Student: The target is a probable inosine/xanthosine triphosphatase from Thermoprotei: MFVAIGSTNKAKVEAVKEALKIIGLNADVISVNVESGVSSQPFCHETFVGAKNRAYNALNATNADIGIGIEGGICYYENKYLAFAVVYAANKEGLENFSFSMAFSLPYSMVKHILEGRELGEATDLIFSTKDSKQHEGAIGYLTKVITRKELYIQPVIAALYPFYNKIE

The starting minibinder is: EVVELTDEEAFARQERIHRLAANRYAVVVGEAELEEVSPLEPVEEKHVNSLLRGELIKNGVMTLAEANAAFGIPDSSDDDSV

This is the structural model for those sequences.
């Protein structure tokens, strides 16, 4: 069985591999860079659109049995910006599902940088005096100091995949 | 472009983004008239369009293909920072 992830980001690829191991699904993971069809900083529902597009683009660009998309974004809730990810999974037989990661609030200093025109990764880099946080621990890792970016994705990948290995109804 | 803001300006921008996205959605569905506003900065327009495009698709007002025709397809990145 082949599972394609529509990203080459190390944390996303490794999260898919770990999720498959936890599920006990024997699969080879294909990493492919695909277009999301949304902004690099998606807001709210555009995050879902991006994840769905990545899943289908990965599925269609490869001979995989399952395509997976993971898209990070931000949205408003109770006058706060929450960061989160959407995971979308699809096969060629028309089965599809999605899930959300935990959502976590951003500190005002990050929000101000975003309102000034920076993306979340740039805001993280500035606040923590770091470089290229998108390839490392992301906002979640730097804010919590204990939750890795890989860990953020594992649970929602499992939750998106359950209809493919656990038939209900 | 990045534009430094005071705290008051940042709050006003946040409020304006939400208001304009809601108004433009209501205009598309025939429930309101377009508000007259001062010119939007590129970052404001980008955020408003992301919210608007997402809501139009979510609520079935536009298909993905229709939204791409109306807004274009934004440049994407393999790297998010969540």

Where do they meet?

Tutor: The binder's opening loop and first helix lie against target Leu115 and Glu116. Its second helix covers target Phe43 through Val49, and its acidic tail reaches target Lys12 and Arg149. All structures and outcomes here are computed, not measured. Each mutant builds on the best design so far, the incumbent.

Student: What does Q14R+V28A+K58I do?

Tutor: It ranks better and becomes the incumbent. Arg14 keeps glutamine's contacts with target Tyr81 and Leu115 and adds a hydrogen bond to Tyr76. Ile58 extends its packing from target His45 to Phe48, plausibly suiting a nonpolar side chain. Ala28 makes no steady contact. No mutation can be credited alone.

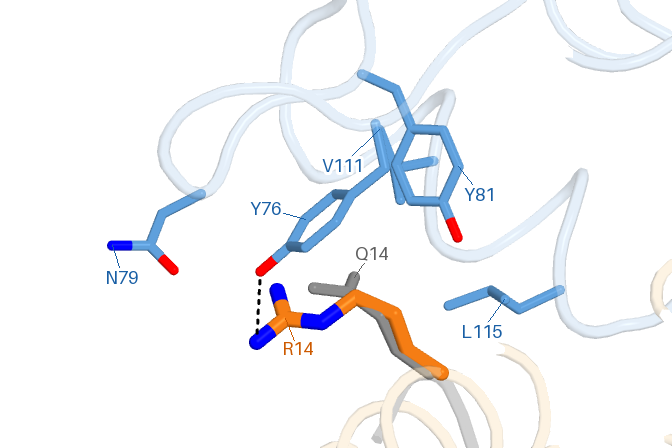
Q14R beside target Tyr76, Tyr81 and Leu115, with the old side chain gray, the new orange and target residues blue. In every panel, a dashed line is a polar contact in that particular model; the discussion ignores those that don't recur across predictions.

Student: And R13V+H47W?

Tutor: Binding is predicted to weaken. Trp47 gains a hydrogen bond to target Ile114's backbone, but nonpolar Val13 cannot keep arginine's bond to the Leu115 backbone. Binder Arg14 also loses its bond to target Tyr76.

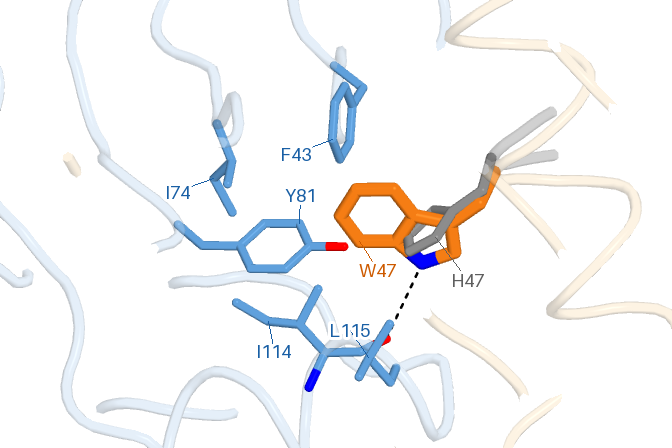
H47W beside target Phe43 and Ile114.

Student: What about R14M+S76D?

Tutor: It ranks worse. In the tail, Asp76 gains a salt bridge with target Arg54 but loses serine's hydrogen bond to Glu35. Met14 retains the packing without bonding to target Tyr76, suggesting that arginine's polar tip matters.

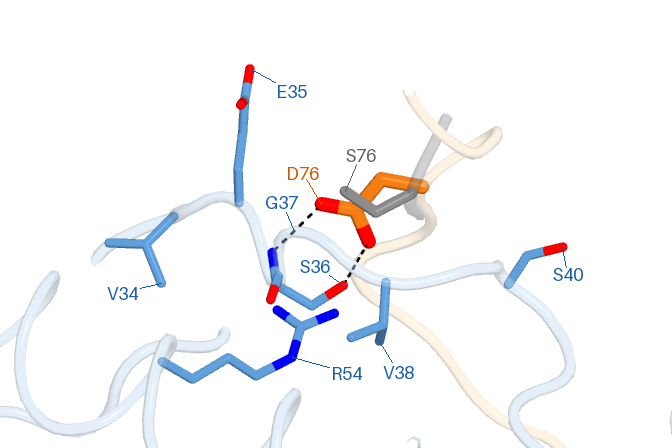
S76D near target Glu35, Ser36 and Arg54.

Student: How does D7E+S50Y+R53Y fare?

Tutor: It ranks far worse, and the binder cannot be placed reliably. Previously, Ser50 hydrogen-bonded to target Glu46 and the Phe43 backbone, while Arg53 paired with Glu46. Tyrosines may crowd that spot, though D7E could contribute.

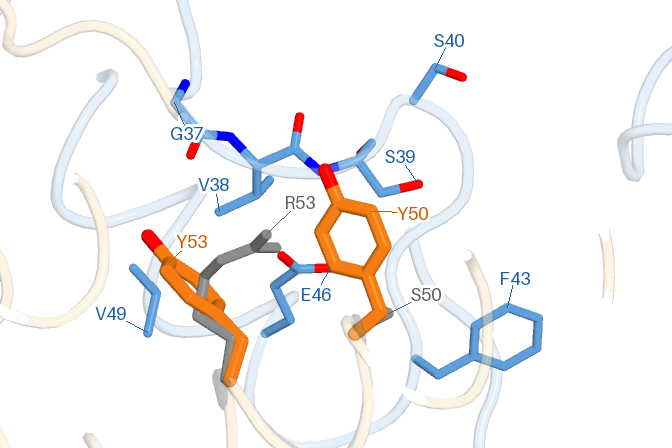
S50Y+R53Y laid onto the incumbent's pose, near target Phe43 and Glu46.

Student: And E4K+A65E?

Tutor: This pair is predicted to strengthen binding and is kept. Position 4 still only grazes target Glu116, and position 65, in the third helix, has no steady partner. Binder Glu55 now meets target His45, but the contacts offer no clear explanation.

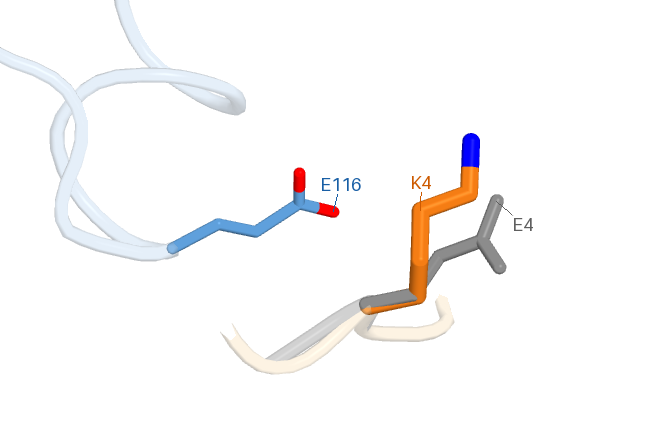
E4K near target Glu116.

Student: What happens with H18S+I57L+S76Y?

Tutor: The mutant ranks far worse. His18 rested against target Tyr76 and Tyr81, whereas little Ser18 scarcely reaches Tyr76. Tyr76 of the binder loses serine's hydrogen bond to target Glu35, while Leu57 still meets target Val49. Either loss could matter.

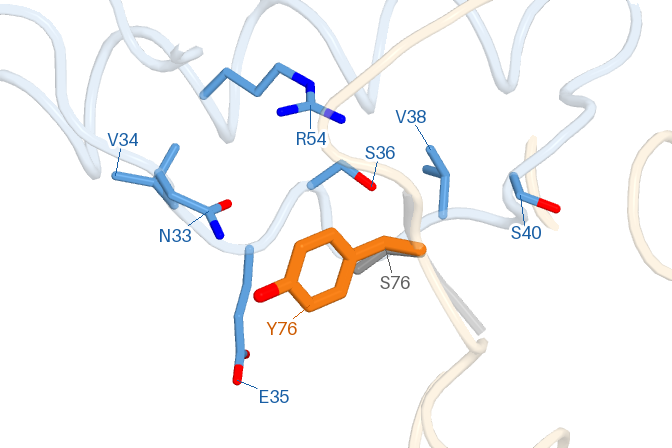
S76Y beside target Val34 and Glu35.

Student: And F11R+R14A+I58K?

Tutor: It is predicted to weaken binding. Arg11 gains a backbone hydrogen bond with target Tyr108, but Ala14 cannot bond to target Tyr76, and Lys58 loses target Phe48, undoing earlier gains.

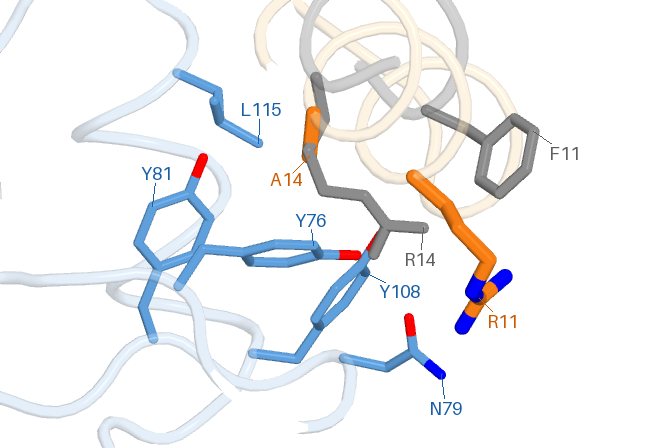
R14A+F11R near target Tyr76, Tyr81 and Tyr108.

Student: What of H47M+S81Q+V82D?

Tutor: It ranks worse. Asp82 forms a salt bridge with target Arg149 but abandons valine's nonpolar partners, including Phe84 and Leu152, probably a poor trade. Gln81 loses a backbone bond to target Ala139, and Met47 exchanges target Tyr81 for Leu115.

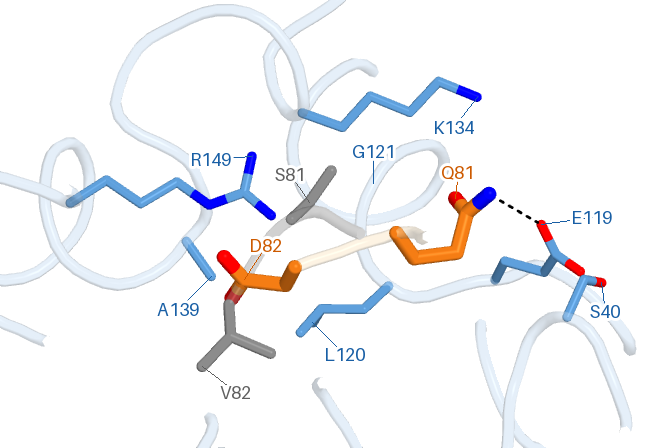
V82D+S81Q near target Glu119, Ala139 and Arg149.

Student: And K46R+F71L+I73K?

Tutor: That ranks better, so all three carry forward. Arg46 only brushes target Gly117, and the others make no steady contact. Binder Asp79 gains a salt bridge with target Lys12 and a hydrogen bond to Ser7, while other tail bonds disappear. The benefit may be indirect.

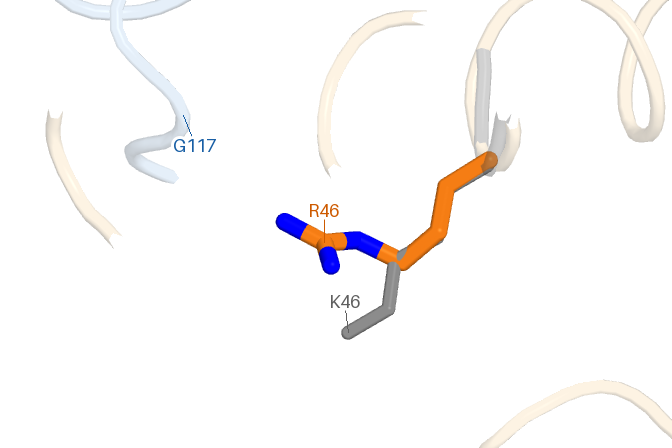
K46R near target Gly117.

Student: How about R14M+S81D?

Tutor: Predicted binding weakens. Asp81 sits closer than serine to target Leu120 and Gly121, but Met14 again lacks the bond to target Tyr76, and binder Asp79 loses both new interactions.

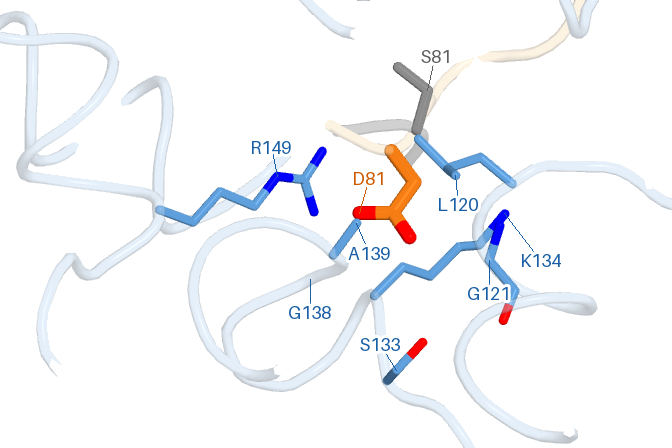
S81D beside target Leu120, Gly121 and Lys134.

Student: And H18L+H47Y?

Tutor: This one ranks far worse. Both histidines touched target Tyr81, and neither replacement does. Tyr47 bonds to target Ile114's backbone, but binder Arg14 loses its bond to target Tyr76. The histidines seem to suit this aromatic patch.

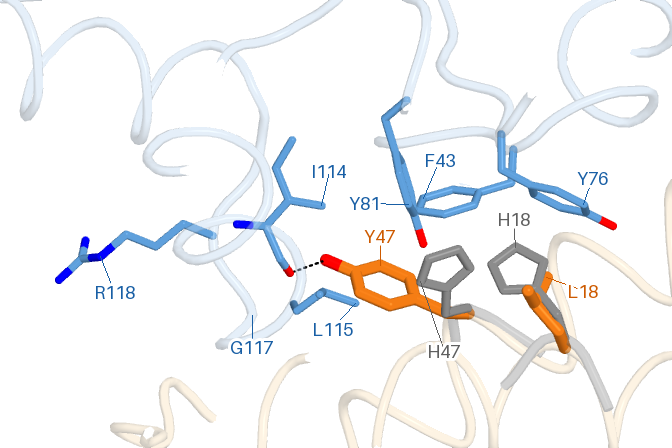
H47Y+H18L near target Phe43, Tyr76 and Tyr81.

Student: What does S50Q+S77Y+S81I do?

Tutor: It is predicted to weaken binding greatly. Tyr77 gains a hydrogen bond to target Ser40, and Ile81 settles against target Gln41 and Leu120. However, Gln50 loses serine's bond to the target Phe43 backbone, perhaps because it is too long.

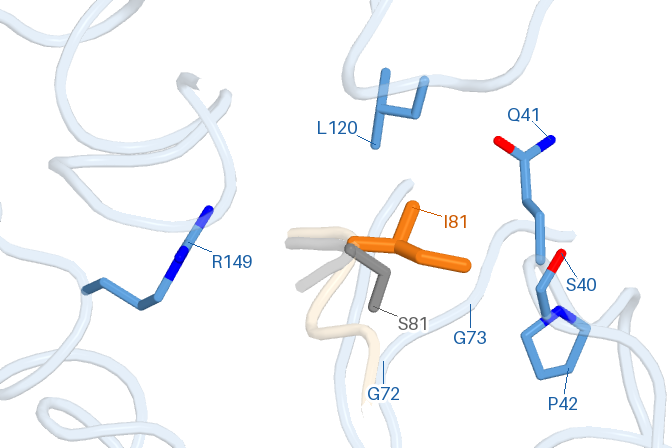
S81I beside target Gln41 and Leu120.

Student: And R14W+S81F+V82F?

Tutor: It ranks worse. The phenylalanines broaden the tail's packing, reaching target Ile74 and Tyr153, but Trp14 loses target Tyr76 and Phe82 loses the backbone bond to target Ala139. Extra packing need not compensate for lost hydrogen bonds.

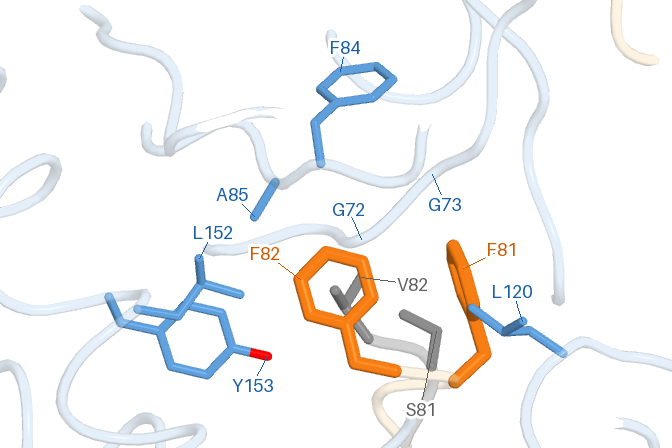
V82F+S81F near target Phe84, Leu120 and Leu152.

Student: What about R14Y+D80L?

Tutor: Weaker binding is predicted. Tyr14 also loses target Tyr76. Leu80 gains packing against target Ile74 and Leu120, but without a charge it cannot keep aspartate's salt bridge to Arg149.

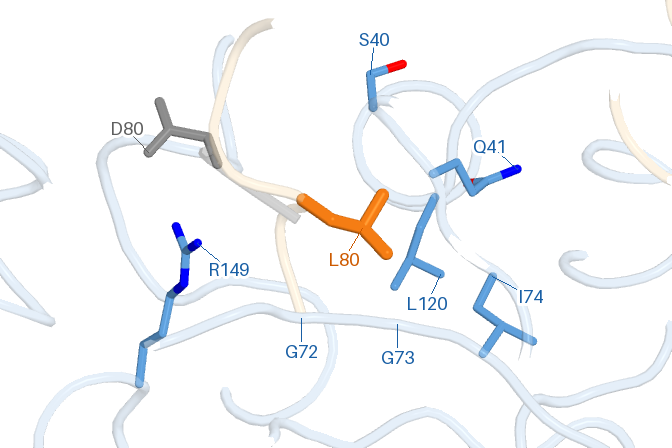
D80L near target Ile74, Leu120 and Arg149.

Student: And E55G+D75A?

Tutor: The pair ranks worse. Gly55, lacking a side chain, nearly loses target His45. Ala75 keeps the backbone-to-backbone bond with target Ser40, but binder Asp79 loses its bonds to target Ser7 and Lys12, so a tail shift may contribute.

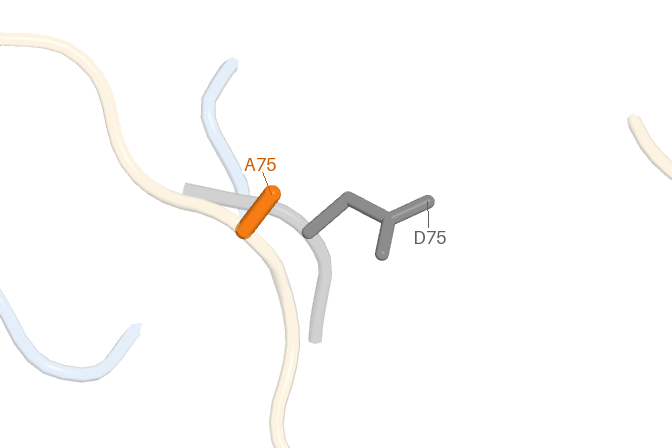
D75A, with no target residue close enough to draw.

Student: How does L5Y+R13I+E55Y fare?

Tutor: It ranks far worse. Both tyrosines keep their predecessors' partners, but Ile13 loses arginine's packing and hydrogen bond with target Leu115. The opening loop also rearranges its contacts around target Glu116. Both changes may be costly.

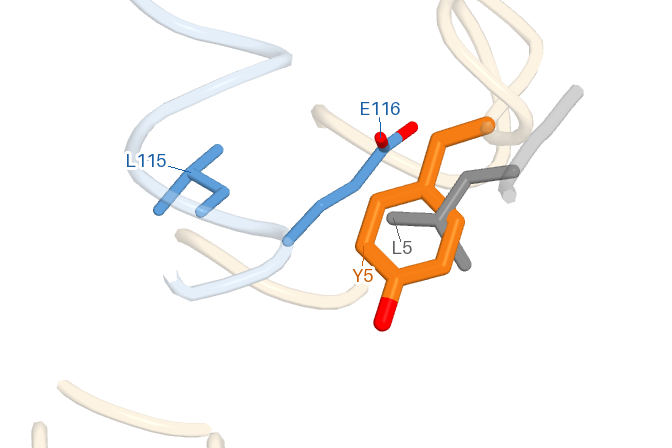
L5Y beside target Leu115 and Glu116.

Student: And V3S+S50I+I58M?

Tutor: Predicted binding weakens sharply, leaving no trustworthy arrangement to inspect. Isoleucine lacks the hydroxyl that Ser50 offers target Phe43 and Glu46, which is one possible cause.

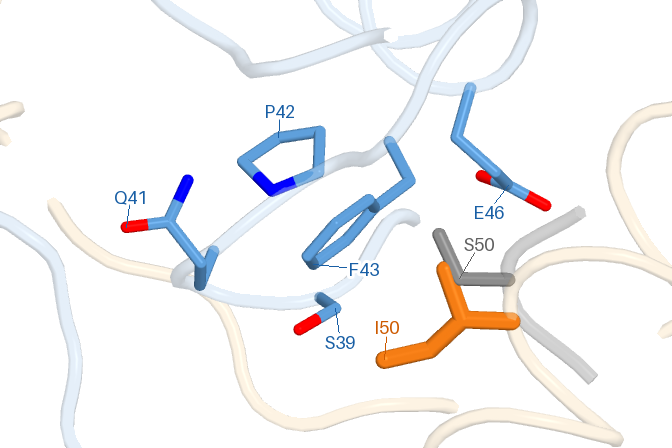
S50I near target Phe43 and Glu46.

Student: What about S50R+I58K?

Tutor: It ranks far worse. Arg50 hydrogen-bonds to target Ser39 and Gln41 instead of Phe43 and Glu46, while Lys58 again loses target Phe48. Binder Leu51 also leaves target Cys44, suggesting that the second helix sits differently.

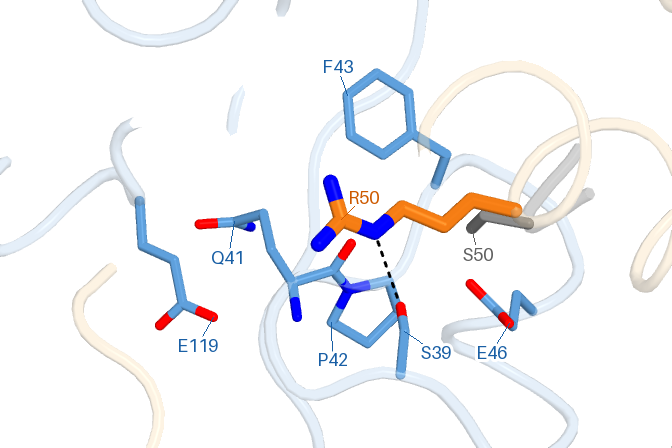
S50R beside target Ser39, Phe43 and Glu46.

Student: Which design ranks best overall?

Tutor: The incumbent, carrying E4K+Q14R+V28A+K46R+K58I+A65E+F71L+I73K, ranks far better than the start and has a confidently predicted interface: EVVKLTDEEAFARRERIHRLAANRYAVAVGEAELEEVSPLEPVEERHVNSLLRGELIINGVMTLEEANAALGKPDSSDDDSV

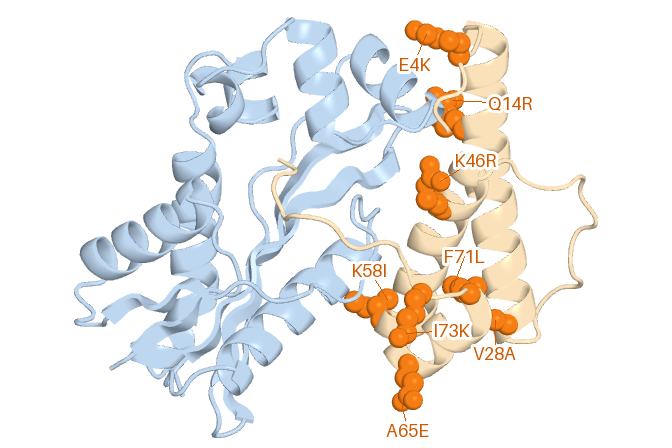
The final complex, with the target pale blue, the binder pale orange and side chains that differ from the start as orange spheres.

Student: What does this target want from a binder?

Tutor: The mutations come in groups, so individual preferences are inferences. On the first helix, the predictions favor Arg13 and Arg14, long side chains that both pack and hydrogen-bond, reaching the target's Leu115 backbone and Tyr76 respectively. Binder His18 and His47 appear well suited to target Tyr81.

On the second helix, they favor small, polar Ser50 against target Phe43 and Glu46, positive Arg53 opposite Glu46, and nonpolar Ile58 against target Phe48. In the tail, they favor acidic Asp79 and Asp80 facing target Lys12 and Arg149, with compact, nonpolar Val82 against target Phe84 and Leu152.

They argue most strongly against enlarging binder Ser50, since every mutant doing so ranks far worse. They also disfavor replacing those first-helix arginines or the two histidines, and trading the tail's salt bridges or backbone bonds for bulk.